# Residue replacements in a minibinder against an abasic site processing protein

The target was the abasic site processing protein from unclassified Candidatus Nanohaloarchaea, possibly a single domain of it.

Target sequence: MCGRNSLYVHKKKLKQRYNASFDNVYKKSYNIAPGNNQPTVTKNSPKTLQPMKWDFIPHFAKTGDKKRKWRNRNLINARVETVLDKNTFKKSFQQRKCLIPSTGFYEWKDEGRPNKTPYHIKPSDRKIFSFAGFYNDNTFIILTKDSENQDMREVHDRIPVILSKQEEEDYLDGELSREHLEDKVVSEIEIEQASTDVNDPDNDNPEILERNSRQTRLN

Starting minibinder sequence: SDEEDEEIEKSFEELAEMLERAKKGELSPEEIEEALNMVDDLVDKVIAEEKKKEISNVDYFEDLASLYADFDEFLEAAKSSDSSSFEEFLRRLR

Folding the sequences together gives this model.
Amino acid sequence: MCGRNSLYVHKKKLKQRYNASFDNVYKKSYNIAPGNNQPTVTKNSPKTLQPMKWDFIPHFAKTGDKKRKWRNRNLINARVETVLDKNTFKKSFQQRKCLIPSTGFYEWKDEGRPNKTPYHIKPSDRKIFSFAGFYNDNTFIILTKDSENQDMREVHDRIPVILSKQEEEDYLDGELSREHLEDKVVSEIEIEQASTDVNDPDNDNPEILERNSRQTRLN
Amino acid sequence: SDEEDEEIEKSFEELAEMLERAKKGELSPEEIEEALNMVDDLVDKVIAEEKKKEISNVDYFEDLASLYADFDEFLEAAKSSDSSSFEEFLRRLR
Repeated sequence: MCGRNSLYVHKKKLKQRYNASFDNVYKKSYNIAPGNNQPTVTKNSPKTLQPMKWDFIPHFAKTGDKKRKWRNRNLINARVETVLDKNTFKKSFQQRKCLIPSTGFYEWKDEGRPNKTPYHIKPSDRKIFSFAGFYNDNTFIILTKDSENQDMREVHDRIPVILSKQEEEDYLDGELSREHLEDKVVSEIEIEQASTDVNDPDNDNPEILERNSRQTRLN
Repeated sequence: SDEEDEEIEKSFEELAEMLERAKKGELSPEEIEEALNMVDDLVDKVIAEEKKKEISNVDYFEDLASLYADFDEFLEAAKSSDSSSFEEFLRRLR
């Protein structure tokens, strides 16, 4: 399950990258968790970076009471392999696609220690990229697929569906098949160990991704 | 508890049987509405168990959402009285 990501670039960089304006206040984060907001781009508002909550509420939850019942149920990923087979997701995936800008995602690798090791993963050739996702109202979910990259499989067997810049408009327009999304390979992935500070979702500091440069006292 | 886990699993089994009957066109709209109420009640039970045990029940919520969405589609199709649309919907669930 991909349950953590980052978007730590300056507002101006996002506006330039997506040729869009912001609908609301933007705050960068090194540690975005389920239930947090982050900017999205939709077909109906392709020149607007609008905030949505990473906590998908299904379309059948139409009343305030139903929405409250389904809030915080951790519906944060949808498997691209089966998204058209699940009535929970099918209509939203077909009709309400969105791009989710990101600078990388985290996964925890079990390395035989009591605590898993966090890694930050991104395409090596770019700082800003889009996850493929879909939404209902102001809540979104990220598509995932099987990991094809050998190094990524050693960390986790699932990866978010990552779009190339050239694919973004076609994705929003519904012109990329489900099979195309499932078969995508990100050929060059950067995987770097992150600080365990990321484990606490309330930690939002650049040191999560920085190496400690202090000299050891034993030298 | 083990008793609460058993009750939840029994409810899932009952709903699965009702879903198979719905796929065959064997449930009335009233029976489908009852299934939706049963899913709602089961959601409440799983939420209460999650709070009591302080554990995540993400898999249950994905299954409950799927059950609700399926019965909701059946209810909409049954109420339309359009047998062509209803037969097409049933084919998709196979």

All structures and changes in binding came from a computational model that assessed predicted interfaces, and none was measured.

## 1. I47Q and E73Y

I47Q and E73Y were modeled together and appeared to impair binding greatly relative to the starting design, which served as the reference. In binder helix 2, Q47 kept contact with target R73 and added a hydrogen bond to it, but binder E50 lost its salt bridge to that arginine. In helix 3, Y73 gave up the glutamate's contact with target N87. The binder also lost the D40 salt bridge to target K69 and the F61 contact with target W70, losses that probably outweighed the gains.

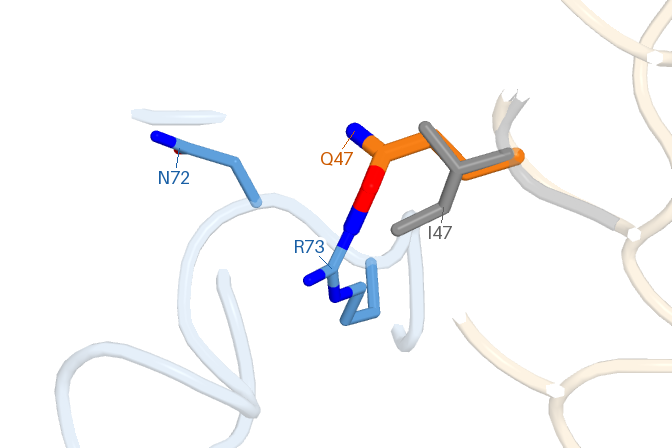
I47Q near target N72 and R73, with the old binder laid onto the new pose, the old side chain gray, the new one orange and target residues blue. Each close-up shows one of several predicted models, with close polar atoms joined by dashes; the description keeps to bonds found in a majority of the models.

## 2. A69G and E73I

Given A69G and E73I, the model expected greatly diminished binding and could not place the binder reliably. In the reference, binder A69 lay against target F60 and N87. Glycine may have removed that packing and loosened helix 3, while isoleucine put a nonpolar group beside target N87.

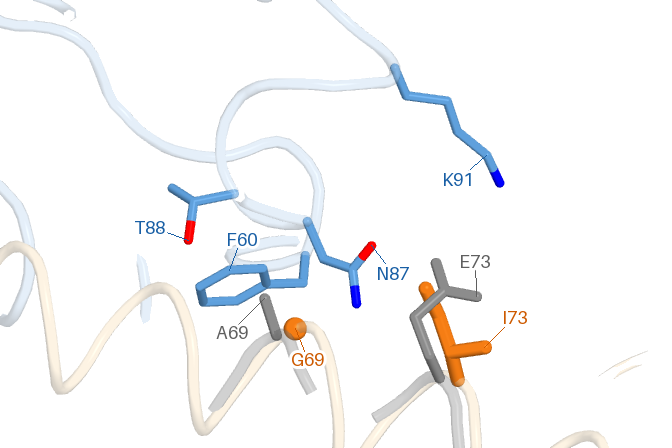
A69G and E73I with target F60, N87, T88 and K91.

## 3. E50K, D70S and E73D

With E50K, D70S and E73D, predicted recognition of the target deteriorated sharply, and no dependable pose emerged. Binder E50 had paired with target R73, while binder D70 and E73 had both contacted target N87. Lysine may have been repelled by the arginine, although its effect was not isolated.

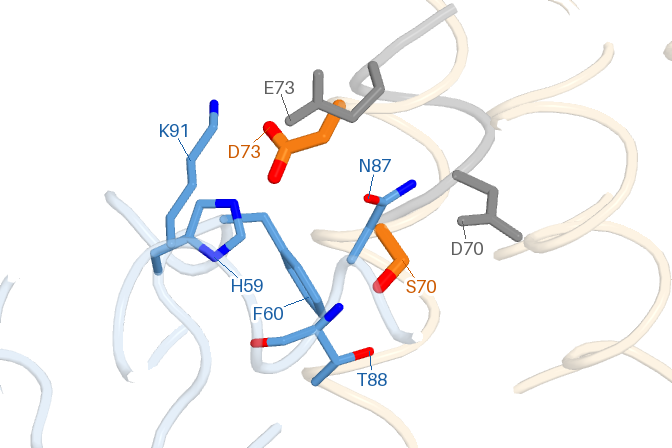
E73D and D70S near target H59, F60, N87, T88 and K91, with the variant laid onto the earlier design's pose.

## 4. I47F, E50A and D70N

Modeling I47F, E50A and D70N indicated severely impaired binding, with the complex left uncertain. Binder I47 and E50 had both met target R73, and this design enlarged the first while removing the charge of the second. Crowding by the ring was one possible cause. Asparagine could in principle have kept binder D70's hydrogen bond to target N87.

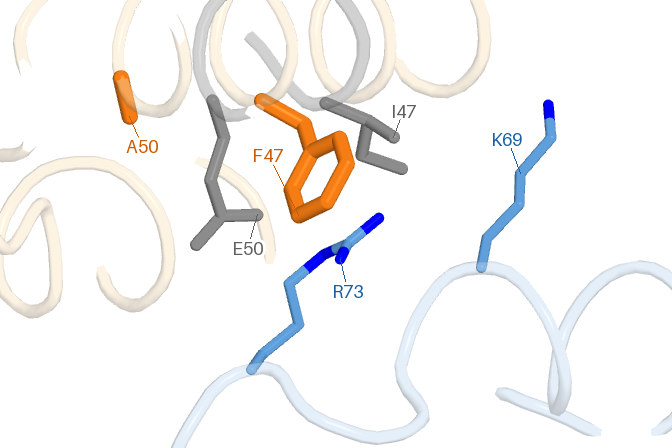
I47F and E50A with target K69 and R73.

## 5. S66E and S80A

Given S66E and S80A, the model expected improved binding. Binder S66 had offered only a backbone hydrogen bond to target T88. E66 kept it, lay along target K86 and N87, and added hydrogen bonds to the backbone of N87 and T88 and to the T88 side chain. A carboxylate on a longer side chain is well suited to reaching such donors in a loop.

Binder position 80 had no lasting target contact before or after, so E66 was the likelier source of the gain, though it was not tested alone. Both replacements were carried into the new reference.

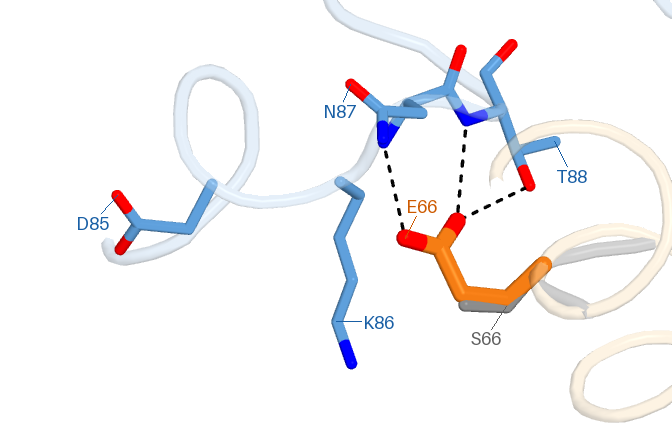
S66E with target D85, K86, N87 and T88.

## 6. F61W, E66Y and A69V

When F61W, E66Y and A69V were made, predicted recognition fell steeply and the binder had no trustworthy placement. All three enlarged side chains on helix 3. Binder F61 had rested against target W70 and R73, and binder A69 against target F60 and N87, so crowding was plausible. Tyrosine also lacked the carboxylate that had bonded to the target's N87–T88 loop.

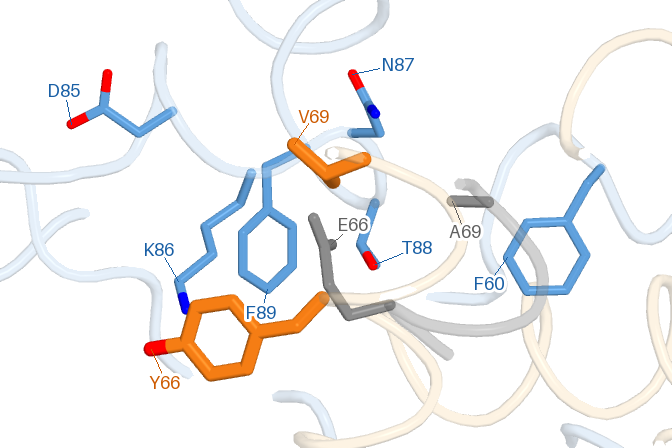
E66Y and A69V near target F60, D85, K86, N87, T88 and F89, with the variant laid onto the earlier design's pose.

## 7. D40L and A69N

The model treated D40L with A69N as highly damaging to binding and found no convincing arrangement. Binder D40 had formed salt bridges with target K66 and K69, which leucine could not replace. Asparagine put a larger, polar group where the binder's alanine had met target F60. Either could have accounted for the result.

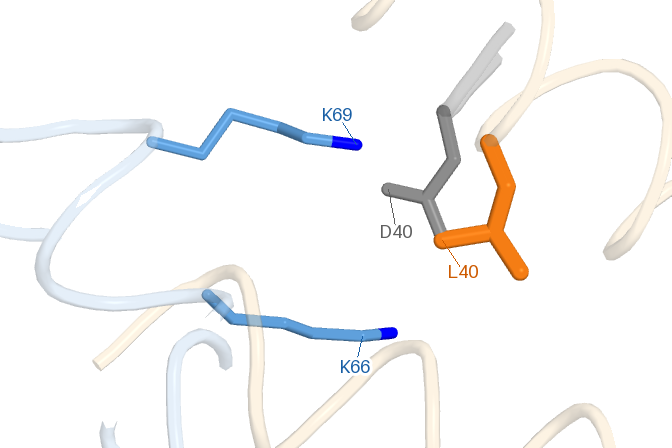
D40L near target K66 and K69, with the variant laid onto the earlier design's pose.

## 8. A65L and E76D

Given A65L and E76D, expected binding was much diminished. Binder D76 preserved the glutamate's salt bridge with target K91. Binder L65 kept alanine's contacts with target F60, W70 and T88 and also reached P58 and L75, but lost the backbone hydrogen bond to T88.

Elsewhere, binder Y68 and D72 gained packing, while binder D40, I47 and V58 lost their interactions with target K66, R73 and N74, respectively. Leucine may have filled its hydrophobic site at the cost of shifting the rest of the binder.

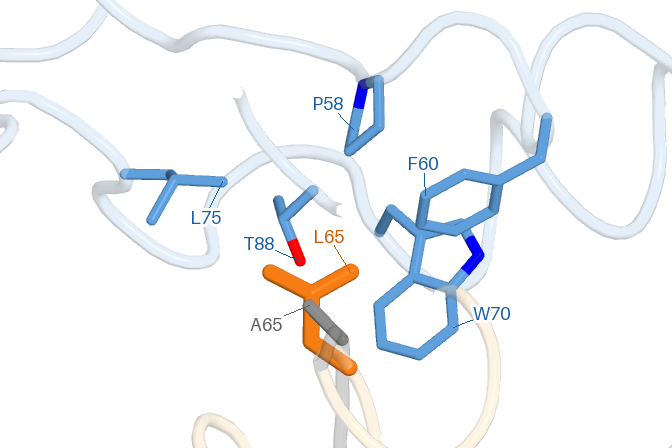
A65L with target P58, F60, W70, L75 and T88.

## 9. E50L, F61E and A69K

With E50L, F61E and A69K, predicted recognition deteriorated greatly, and the model did not settle on a pose. Leucine could not keep binder E50's salt bridge with target R73. The other replacements put charges where binder F61 and A69 had met the rings of target W70 and F60, and burying those charges was probably costly.

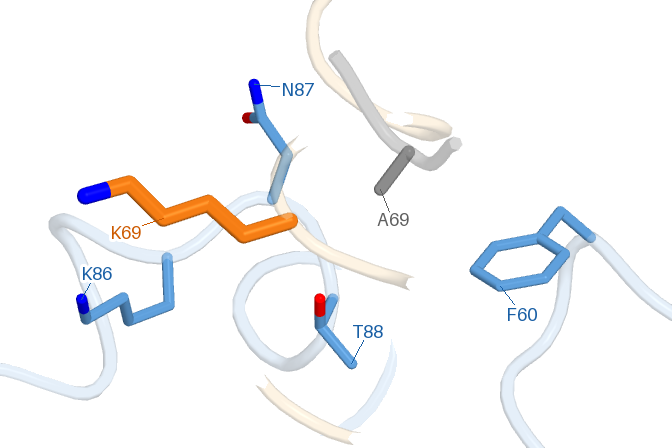
A69K near target F60, K86, N87 and T88, with the variant laid onto the earlier design's pose.

## 10. A65T and E73R

A65T and E73R, as modeled, appeared to impair binding severely and left the binder's position unresolved. Threonine brought a branched, polar side chain to the site bordered by target F60, W70 and T88. In the reference, binder E73 formed a salt bridge with target K91, so arginine may have turned attraction into repulsion.

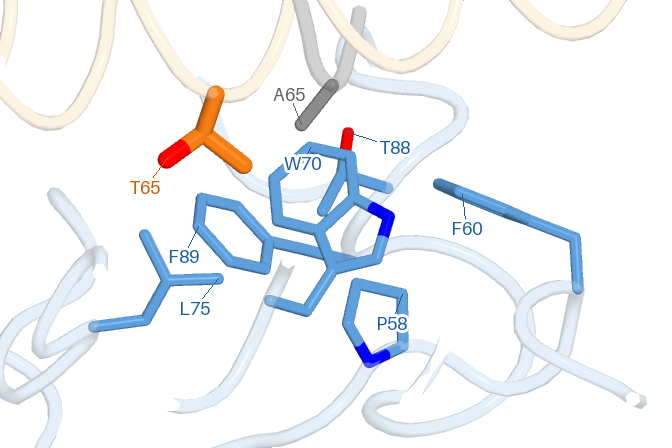
A65T with target P58, F60, W70, L75, T88 and F89.

## 11. D44E, F61H and L64I

Given D44E, F61H and L64I, the model expected far weaker binding in a different pose. Binder E44 lost the aspartate's salt bridge with target K69. Binder H61 left target W70 and R73 for I76, and the marginal contact of binder position 64 moved from target W70 to R73. The smaller, more polar histidine may have anchored the binder less well, but the changed pose obscured individual effects.

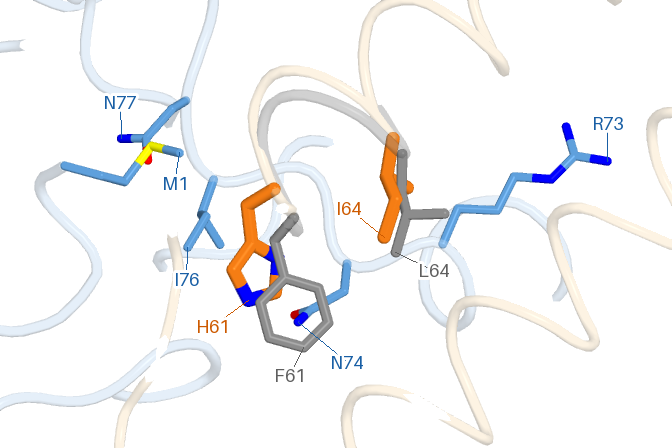
F61H and L64I near target M1, R73, N74, I76 and N77, with the old binder laid onto the new pose.

## 12. E50L, D70S and E76R

After E50L, D70S and E76R, predicted recognition continued essentially unaltered, and the reference was retained. Binder S70 kept the hydrogen bond to target N87. Binder L50 lost the salt bridge with target R73, binder R76 placed a like charge near target K91, and binder D40 lost its backbone hydrogen bond to target K69. The former salt bridges at positions 50 and 76 thus seemed dispensable, which pointed to F61E or A69K as the main liability in design 9.

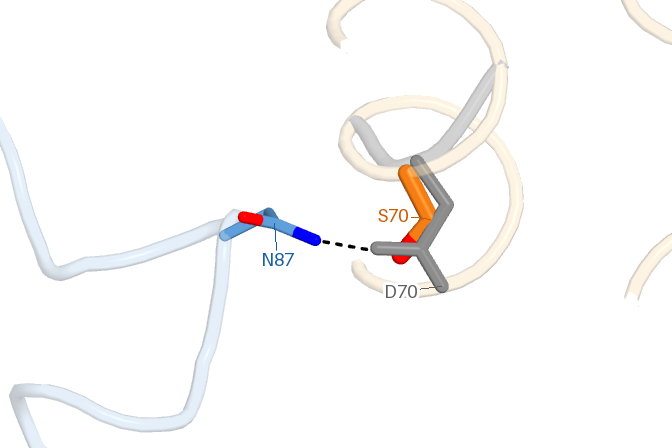
D70S with target N87.

## 13. E34R, D70S and D72Y

E34R, D70S and D72Y were modeled next and appeared to enhance binding. Binder D72 had only grazed target F60, whereas Y72 lay against both H59 and F60, whose rings suit an aromatic partner. Binder A69 gained contact with target T88, and binder E73 gained a hydrogen bond to target H59 and packing against K91.

Binder S70 again bonded to target N87, and position 34 stayed without a stable target contact. Tyrosine was therefore the most plausible contributor, although no design isolated it. All three replacements entered the new reference.

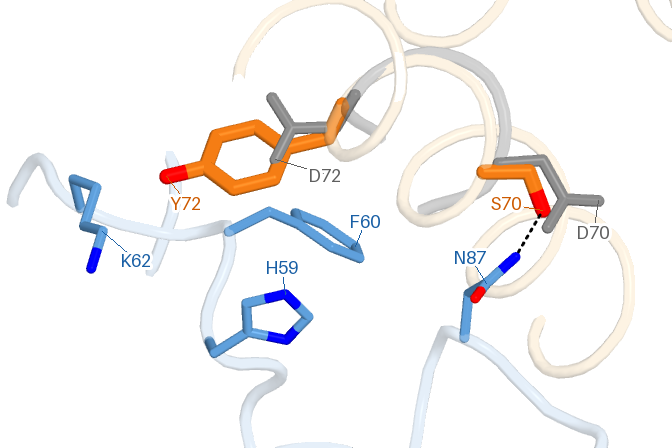
D72Y and D70S with target H59, F60, K62 and N87.

## 14. A65I, E66N and A69F

Given A65I, E66N and A69F, the model expected a large loss of binding and produced no credible complex. Both binder alanines had sat against target F60 and T88, probably with little room for bulkier groups. Asparagine, shorter than glutamate and neutral, was unlikely to reproduce binder E66's hydrogen bonds to target N87 and T88.

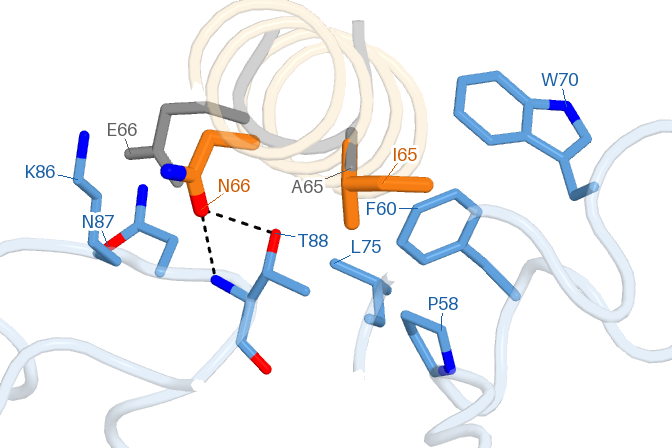
A65I and E66N with target P58, F60, W70, L75, K86, N87 and T88.

## 15. E13R and E73D

With E13R and E73D, predicted recognition stayed about the same, and the reference stood. Position 13, in binder helix 1, made no lasting target contact. Binder D73 kept the hydrogen bond to target H59 and the salt bridge with K91 but no longer lay against N87 or K91, and binder A65 lost its packing against target T88. The shorter acid apparently sufficed.

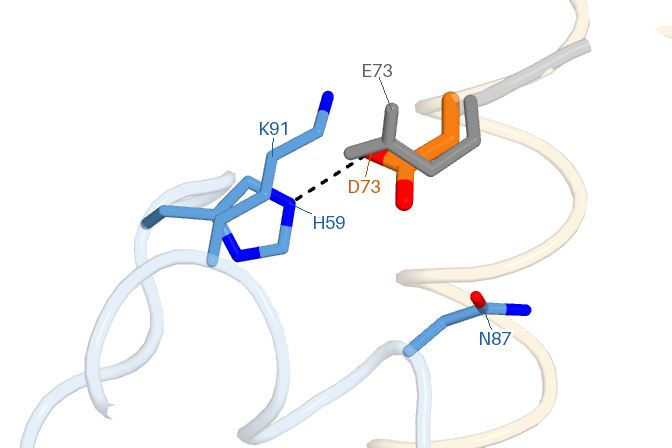
E73D with target H59, N87 and K91.

## 16. V43E and E66G

Modeling V43E with E66G suggested greatly impaired binding, with no reliable placement. Binder V43 had provided a nonpolar contact with target K69 and W70, and a charge probably suited the tryptophan poorly. Glycine removed the side chain that had gripped the target's K86–T88 loop and may also have destabilized helix 3.

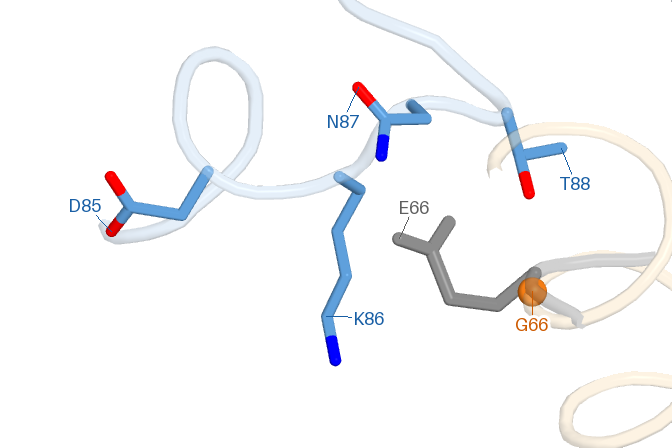
E66G near target D85, K86, N87 and T88, with the variant laid onto the earlier design's pose.

## 17. I47A and E73D

Given I47A and E73D, the model expected essentially unaltered binding, and neither was adopted. Binder A47 only brushed target R73, and binder D40 exchanged its salt bridge with target K69 for simple packing. Binder D73 retained only the hydrogen bond to target H59. Isoleucine's packing at position 47 therefore seemed to contribute little.

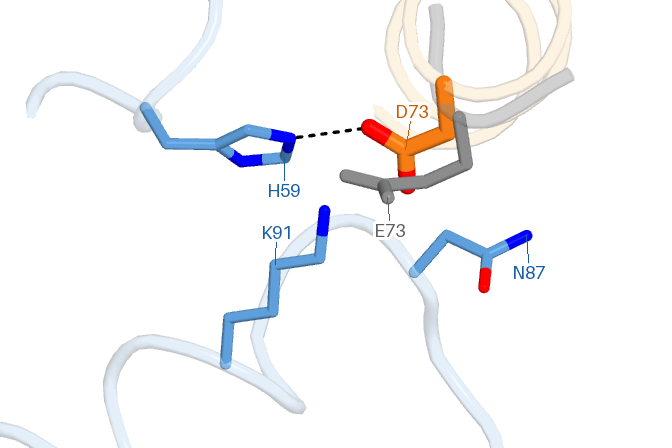
E73D shown against target H59, N87 and K91.

## 18. E73D and R94N

Once E73D and R94N were made, predicted recognition remained about level, leaving the reference in place. The binder's terminal residue 94 had no steady contact in either form. Binder D73 again kept only its bond to target H59, suggesting that the salt bridge with target K91 was not essential.

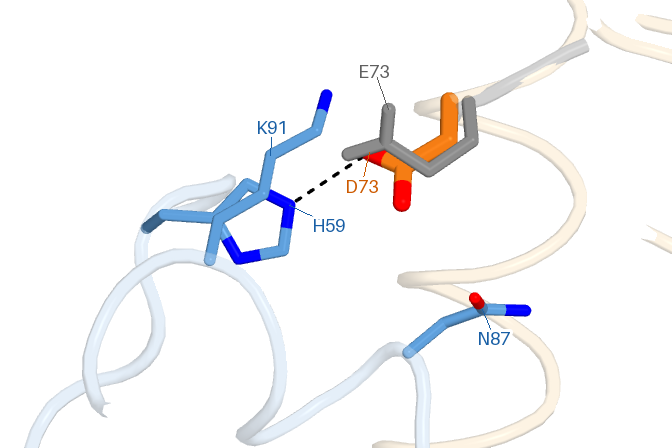
E73D alongside target H59, N87 and K91.

## Final design and target preferences

Design 13 was the best overall, carrying E34R, S66E, D70S, D72Y and S80A. It had a confidently modeled interface and was predicted to bind far better than the starting design.

Final sequence: SDEEDEEIEKSFEELAEMLERAKKGELSPEEIERALNMVDDLVDKVIAEEKKKEISNVDYFEDLAELYASFYEFLEAAKASDSSSFEEFLRRLR

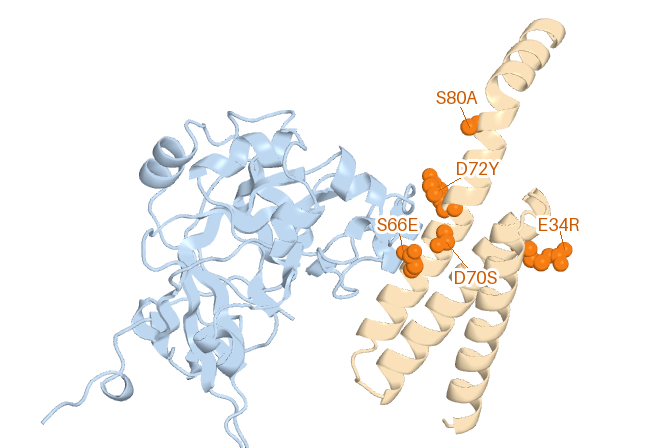
The whole final complex, with the target pale blue, the binder pale orange and side chains that differ from the start as orange spheres.

The predictions favored a binder whose helix 3 fitted closely against target H59, F60, W70 and the K86–T88 loop. The two gains accompanied a glutamate at binder position 66, hydrogen bonding to that loop, and a tyrosine at 72, covering target H59 and F60. Alanine was preferred at binder positions 65 and 69, and phenylalanine at 61. Every design that altered these three fared much worse, though always with other replacements present.

On helix 2, the predictions favored keeping binder D40 and D44 opposite the target lysines and nonpolar V43 against target W70. Binder position 70 accepted aspartate or serine as a partner for target N87, and position 73 accepted either acid near target H59 and K91. Binder I47, E50 and E76 appeared less critical, tolerating alanine, leucine and arginine, respectively.

The predictions disfavored combinations that added bulk at binder positions 65 or 69, put charge against the target's aromatic rings, or removed the acid at binder positions 40, 66 or 73. Additional local contacts did not help when established ones were lost elsewhere.